# Editing a nanobody against a Chitinophaga OB-fold protein

The nanobody covered a patch of β-strands and adjoining loops on a bacterial OB-fold domain-containing protein from Chitinophaga, a surface that mixed aromatic, acidic and basic side chains. All structures and outcomes here were predicted by computation, and none was measured in an experiment.

Target sequence: MKQLLTSILLFTTVAFVIPPQEQLTVGEVLRKARQLDRDSTTVQLIGYITGKVSKGLYKFEDKTAEIKVYIDDNYLPAKPFDDRIQMVVYAWVQYEQNKPVTLRANRLVTEF

Starting nanobody: EVQLVESGGGLVQAGGSLRLSCAASGFTVDFYRMGWYRQAPGKQRVVVASINTIRIISYANSVKGRFTISRDNAKNTVYLQMNSLKPEDTAVYYCARHRWIRLKEEPSWGQGTQVTVSS

Here is the predicted structure of the unmutated complex.
């Protein structure tokens, strides 16, 4: 008697675990930077891009503080913008002891 | 109309002090990054000090500990206190209001004030 192994294809709905996301000020990001980096939290910041430090590295500020943000060219808006337009940045926090905290954008930067 | 008017330059002996003022009109200084630049004869204009909208301050290495930028919002004026002056500080000093537009620095300049430091 050959047993037919009926493979029941279990369609598990993989609950996609979305990494934590928080809307924070730059000041809050600086204070929480170690935890945010450890937890791979995507932060949402609303503020202004005010200068270019080097290729792919920009200055970003809101009312609370200033931070440097890595923004790949493909994450820059195609529409022209300036330092008076509020921008929305989603980023990972990059924390290293004894170094300035930086951000790395992980999606398109947009107008608020 | 945006205007920046520098004053307080002059001739000073090495080791002396000067205070530069930048009176602004047509905009409010605390809403922009403001800076002091200098241009020595035959050289490019370079940043000396800046103060942003939230009072984060930056200095060129050559002036750290000797120069102090400050801002008086009630007078709409930016200052540069210059202490322990050296002959290499001789330059025309310019006040600037910074904008960053379409990925480029777009400063507005004052007319400049001459600082001459003699030995």

Residues are numbered sequentially along each chain, not by an antibody scheme. Edits always refer to the binder, and each design was made from, and compared with, the best design so far.

## 1. F31R and Y32W

In CDR1, the backbone of F31 hydrogen-bonded to target R84, and Y32 lay against the same arginine. Taken together, F31R and Y32W appeared to disfavor predicted binding strongly. No reliable pose emerged. Repulsion from R84 or crowding by tryptophan could have been responsible.

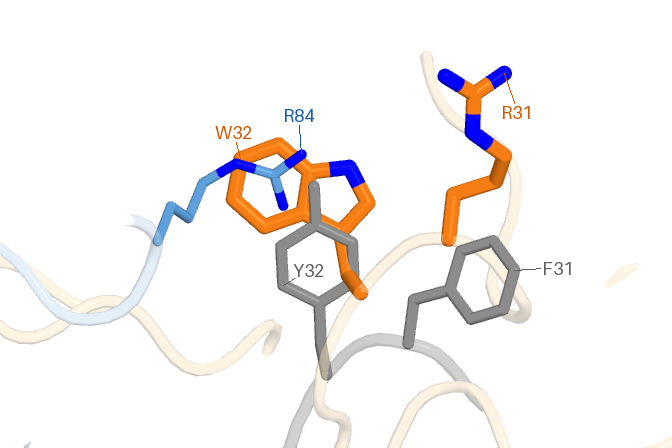
F31R and Y32W beside target R84, with old side chains gray, new ones orange and target residues blue. Throughout, dashed lines are the polar contacts of just the one model drawn; only those that persist from model to model count as bonds in the text.

## 2. T53A and R99I

T53 in CDR2 hydrogen-bonded to target E61, while R99 in CDR3 formed salt bridges with target D82 and D83 and touched R84. For the T53A/R99I variant, predicted binding deteriorated sharply. The binder could not be placed with confidence, perhaps because polar anchors in both loops went at once.

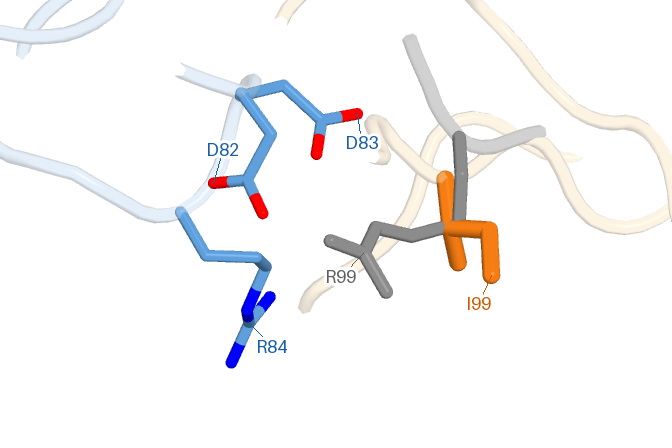
R99I laid onto the earlier pose, with target D82, D83 and R84.

## 3. Y32W and E105N

Binder Y32 rested on target R84, and E105 in CDR3 only grazed target T50 and G51. Y32W with E105N was predicted to leave the binder holding on far less tightly. The pose was again uncertain. Suspicion fell on the tryptophan shared with design 1, although it was never tried alone.

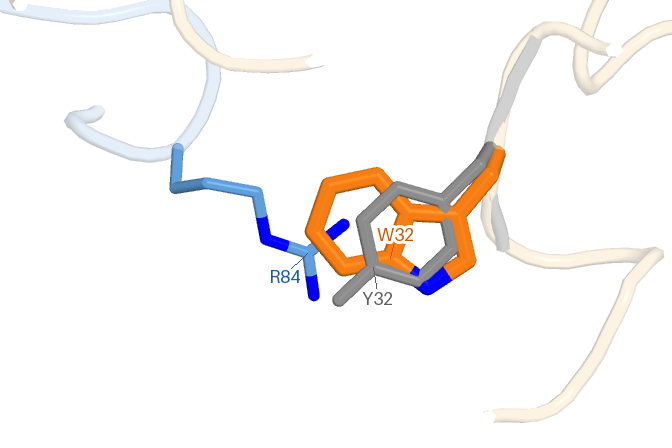
Y32W laid onto the earlier pose, with target R84.

## 4. R102N

R102 in CDR3 leaned on target P80 and shared a main-chain hydrogen bond with target F81. The model suggested that R102N left affinity higher than before, and the edit was carried forward. Asparagine kept the hydrogen bond and gave up P80, so the contacts did not explain the gain. A shorter side chain may have cost less to immobilize.

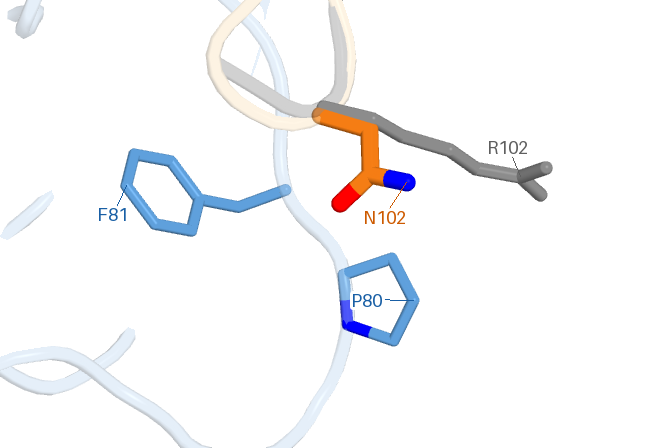
R102N with target P80 and F81.

## 5. D30E and W100F

D30 in CDR1 had no lasting contact. W100 in CDR3 covered target I49 through K52, Y58, F81 and D83, and its backbone hydrogen-bonded to D83. In the model, D30E with W100F likely favored complex formation, and both were kept.

Phenylalanine retained everything but F81, while E30 stayed uninvolved. Binder L103 reached target Y58 and L76, and binder R33 gained a salt bridge to target E66. The smaller ring may have let CDR3 settle, though neither edit was isolated.

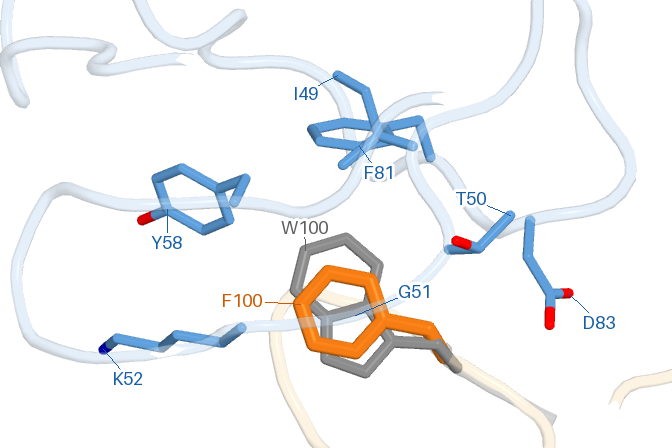
W100F with target I49 through K52, Y58, F81 and D83.

## 6. H98I and F100L

In CDR3, H98 brushed target D83, and F100 lay across target I49 through K52, Y58 and D83. Under H98I and F100L, predicted binding was essentially unaffected, and neither was kept.

I98 still only brushed D83. Leucine preserved the backbone bonds but covered just target I49 through G51, and binder R33 traded target E66 for the T50 backbone. A smaller footprint seemed tolerable in this pairing.

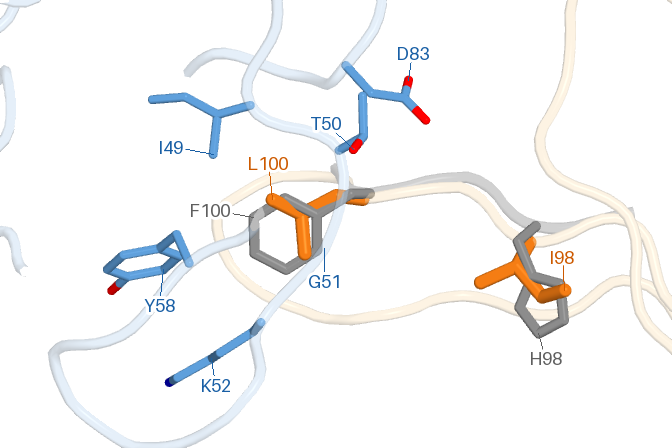
H98I and F100L with target I49 through K52, Y58 and D83.

## 7. F31Y and I54F

Binder F31 held target R84 through its backbone, and I54 in CDR2 touched target K63 and A65. By prediction, F31Y with I54F left the binder bound more tightly, and both were carried forward.

Y31 made the same bond, whereas F54 now lay against target Y48, D62 and K63. Binder R33 exchanged its salt bridge to target E66 for one to D83 and touched T50. Aromatic packing with Y48 was a plausible cause, but Y31 may have contributed.

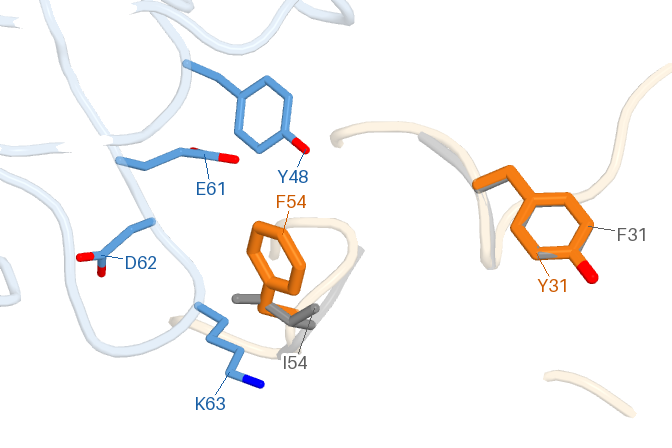
I54F and F31Y, with the old binder laid onto the new pose, and target Y48, E61, D62 and K63.

## 8. N52D and F100L

N52 in CDR2 touched and hydrogen-bonded to target E61, and binder F100 covered the strand around target G51. The model suggested that N52D with F100L left affinity far lower than before. There was no dependable pose. Since leucine had been tolerated in design 6, an aspartate facing the acidic E61 was the likelier problem.

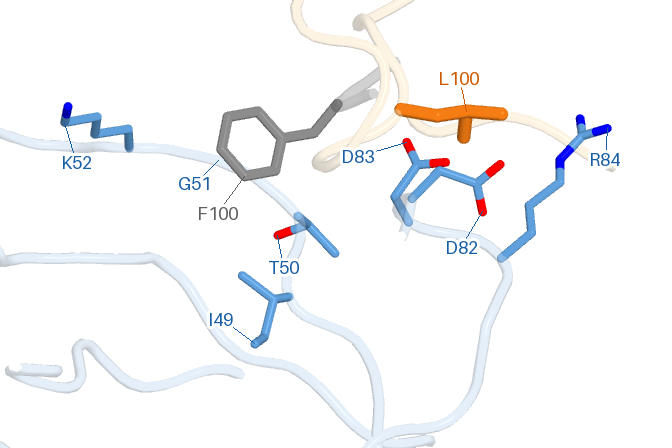
F100L laid onto the earlier pose, with target I49 through K52 and D82 through R84.

## 9. Y31F and I56E

Binder Y31 made its backbone bond to target R84, and I56 in CDR2 now rested on target K63, T64 and A65. Y31F with I56E likely disfavored complex formation in the model.

F31 kept the bond. E56 touched target A65 and hydrogen-bonded to the backbone of T64 and A65, but sat close to target E61 and D62. Repulsion may have outweighed the new bonds.

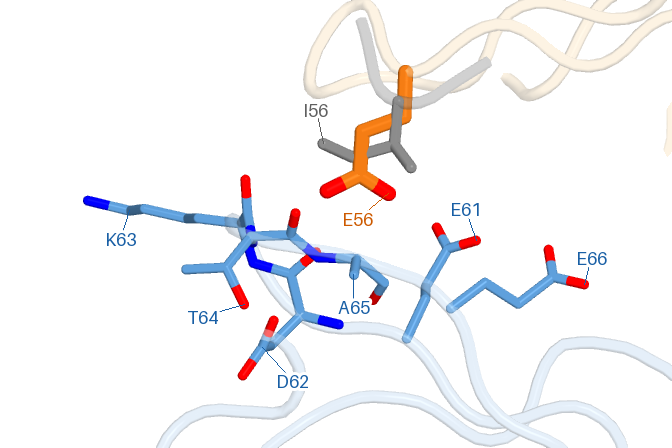
I56E with target E61 through E66.

## 10. R33K and N102D

R33 in CDR1 formed salt bridges with target E61 and D83, bonded to the D83 backbone and touched T50. Binder N102 paired with the main chain of target F81. Under R33K and N102D, predicted binding was much worse, with no trustworthy pose. Lysine may have been unable to span arginine's partners, and aspartate added negative charge near an acidic target loop.

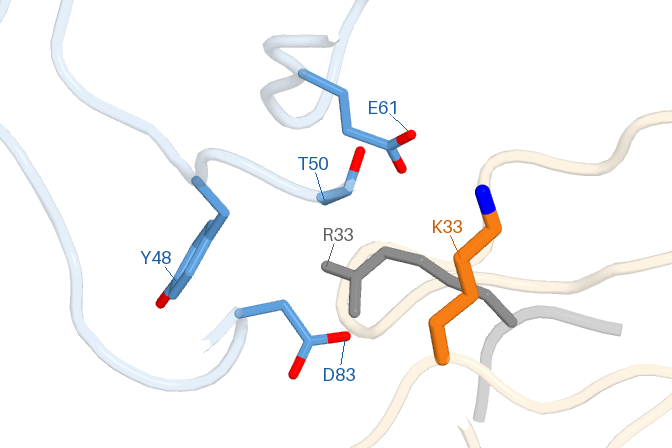
R33K with target Y48, T50, E61 and D83.

## 11. F54E and I101V

Binder F54 lay on target Y48, D62 and K63, and I101 in CDR3 touched target D82. As a pair, F54E and I101V appeared to disfavor modelled binding heavily.

Valine still reached D82, but E54 retained only K63, and binder R99 stopped packing against target D83. Replacing a ring with an acid beside D62 seemed the more damaging change.

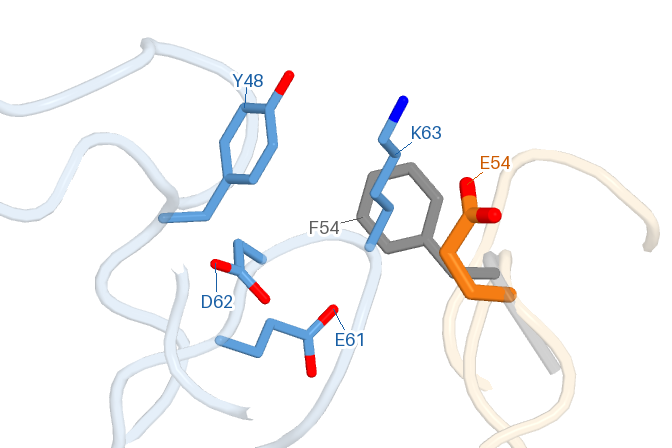
F54E with target Y48, E61, D62 and K63.

## 12. I56L and F100V

Binder I56 sat on target K63 through A65, and binder F100 spanned target I49 through K52, Y58 and D83. For the I56L/F100V variant, binding was expected to deteriorate greatly.

L56 lost K63. V100 kept its backbone bonds but touched only T50 and D83, and binder E105 lost a hydrogen bond to the target K52 backbone. Valine was probably too short to cover the strand, though I56L could have shared the blame.

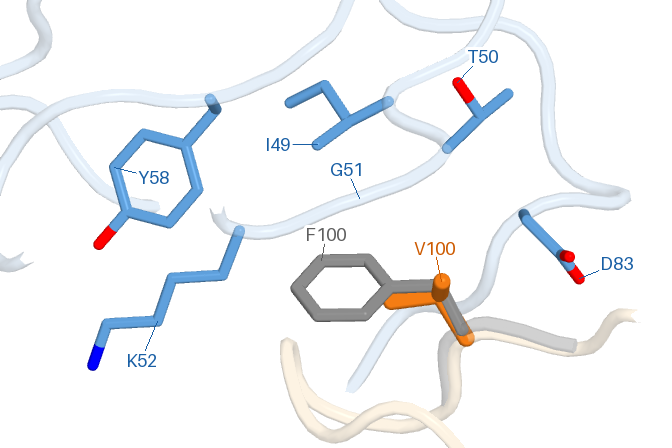
F100V with target I49 through K52, Y58 and D83.

## 13. N102I

Binder N102 engaged the target only through its main-chain bond to F81. N102I was predicted to leave the binder attached far less tightly.

The pose shifted, the bond disappeared, and I102 merely skimmed target K63. Binder R33 and N52 lost packing against target T50 and E61, respectively. Arginine and asparagine had both supported the bond, so a hydrophobic, β-branched residue may have altered the shape of CDR3.

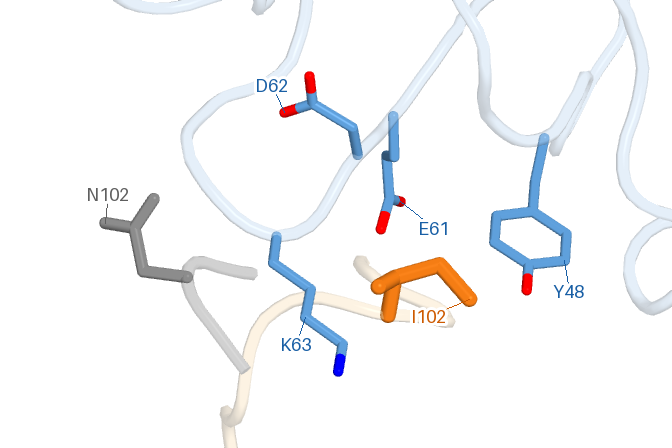
N102I, with the old binder laid onto the new pose, and target Y48, E61, D62 and K63.

## 14. N52L and F54D

In CDR2, N52 hydrogen-bonded to target E61, and F54 contacted target Y48, D62 and K63. The model suggested that N52L with F54D left affinity much lower than before.

L52 touched E61 but could not bond to it, and D54 found no stable partner. Binder R33 lost target T50 and its salt bridge to D83, gaining one to E66. Losing both a hydrogen bond and ring packing probably loosened CDR2.

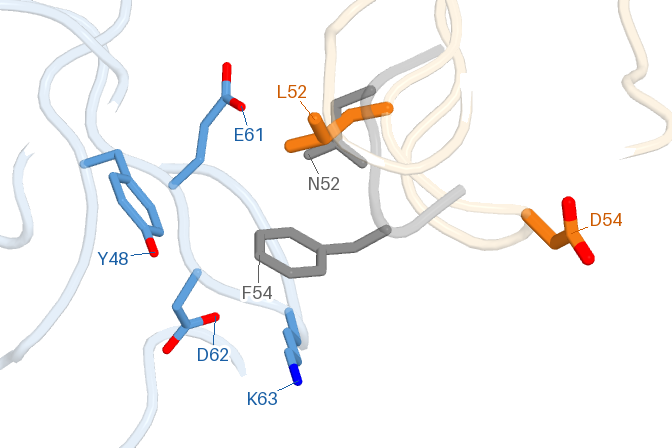
N52L and F54D with target Y48, E61, D62 and K63.

## 15. F100L and L103F

In CDR3, F100 reached across the target strand to K52 and Y58, and L103 rested on target F81. F100L with L103F was computed to disfavor complex formation strongly.

L100 lost K52 and Y58, F103 added target L76, and binder I101 came off target D82. Given the neutral result in design 6, the bulkier F103 may have displaced the loop, alone or together with leucine.

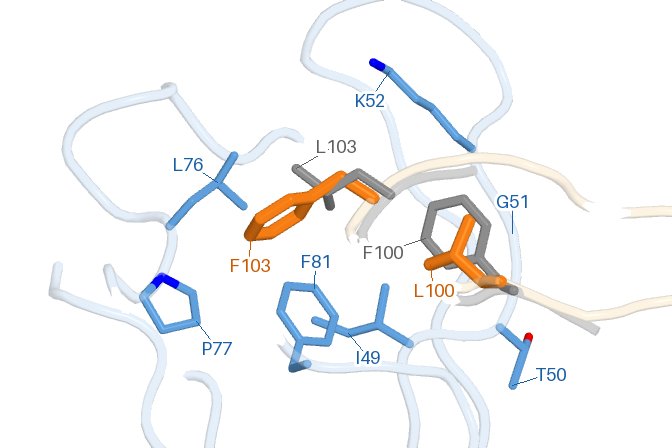
F100L and L103F with target I49 through K52, L76, P77 and F81.

## 16. R33H

Binder R33 linked target E61 and D83 while lying against T50. Under R33H alone, predicted binding was far worse, and no convincing pose was found. Histidine is shorter and mostly uncharged, so it probably could not bridge the acids. With the lysine result in design 10, this suggested a need for arginine's reach and hydrogen bonding as well as its charge.

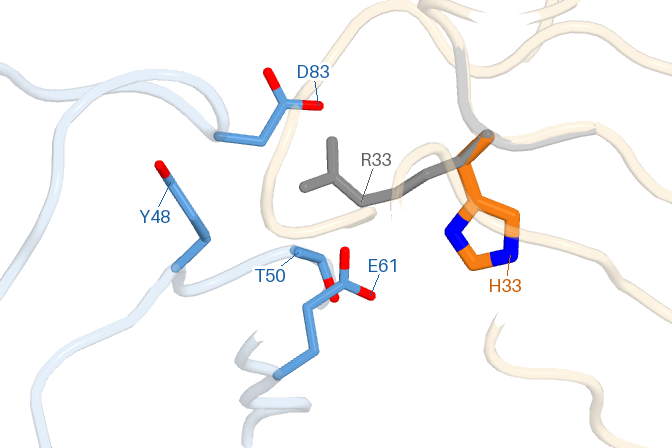
R33H laid onto the earlier pose, with target Y48, T50, E61 and D83.

## 17. F100M

Binder F100 covered target I49 through K52, Y58 and D83. Taken on its own, F100M appeared to disfavor predicted binding.

Methionine kept the backbone bonds but missed K52 and Y58. Binder R33 left target T50 and swapped its D83 salt bridge for E66. Leucine had also missed K52 and Y58 in design 6 without a net penalty, so methionine's flexibility may have mattered, or H98I may have compensated there.

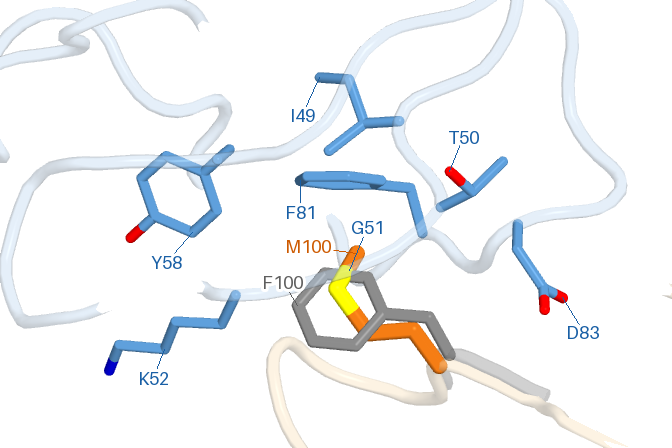
F100M with target I49 through K52, Y58, F81 and D83.

## 18. R99W

Binder R99 formed salt bridges with target D82 and D83, despite lying against the like-charged target R84. For the R99W variant, modelled binding deteriorated severely, and the placement became uncertain. A bulky, neutral indole presumably could not replace charge pairing with this loop.

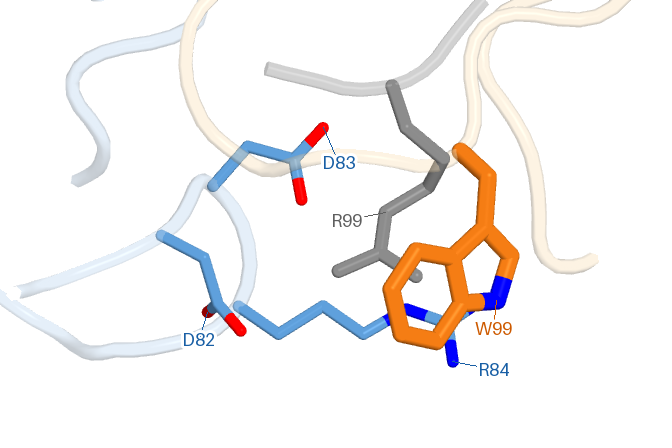
R99W laid onto the earlier pose, with target D82, D83 and R84.

## 19. I101K and E105W

In CDR3, I101 touched target D82, and E105 hydrogen-bonded to the target K52 backbone. I101K with E105W was predicted to leave the binder bound less tightly.

K101 touched D82 without forming a salt bridge, and W105 made no persistent contact. Binder R33 again left target T50 and traded its D83 salt bridge for E66, while binder R99 lost packing against D83. The lysine apparently did too little to offset these losses.

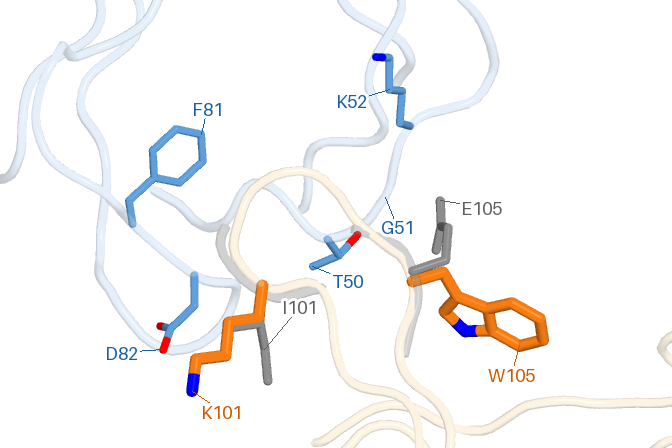
I101K and E105W with target T50, G51, K52, F81 and D82.

## The best design and what this target wants

Design 7 was the best overall. It carried D30E, F31Y, I54F, W100F and R102N, had a confidently modelled interface, and was predicted to bind far better than the start.

Final nanobody: EVQLVESGGGLVQAGGSLRLSCAASGFTVEYYRMGWYRQAPGKQRVVVASINTFRIISYANSVKGRFTISRDNAKNTVYLQMNSLKPEDTAVYYCARHRFINLKEEPSWGQGTQVTVSS

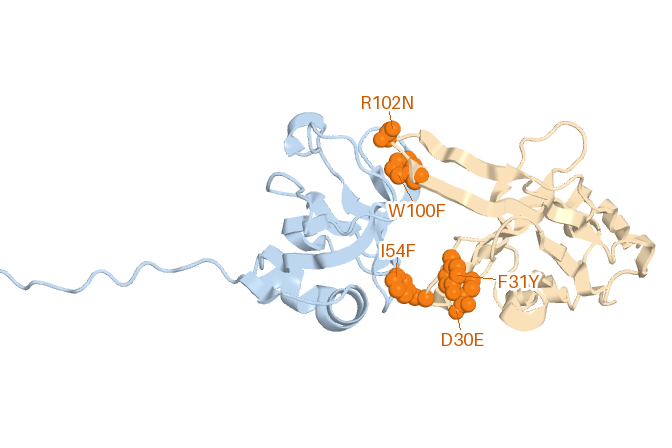
The final complex, with the target pale blue, the binder pale orange and side chains that differ from the start as orange spheres.

The predictions favored arginines at binder positions 33 and 99, facing target E61, D82 and D83. Replacing either one alone was very costly. They also favored phenylalanine at binder position 100, spread over target I49 through K52 and Y58 with its backbone bonded to D83. Methionine did worse there, and leucine was tolerated in only one pairing. At binder position 102, asparagine did best, preserving the main-chain bond to target F81.

On the less direct evidence of paired edits, the predictions favored a CDR2 with neutral hydrogen-bond donors near target E61, notably N52, an aromatic ring at 54 against target Y48, and isoleucine at 56. Binder Y32, I101 and L103 completed the packing on target R84, D82 and F81.

The substitutions to avoid, by these predictions, were acids at binder positions 52, 54 and 56, near the target's own carboxylates, and isoleucine at 102. More tentatively, they also argued against valine at 100 and larger side chains at 32 and 103.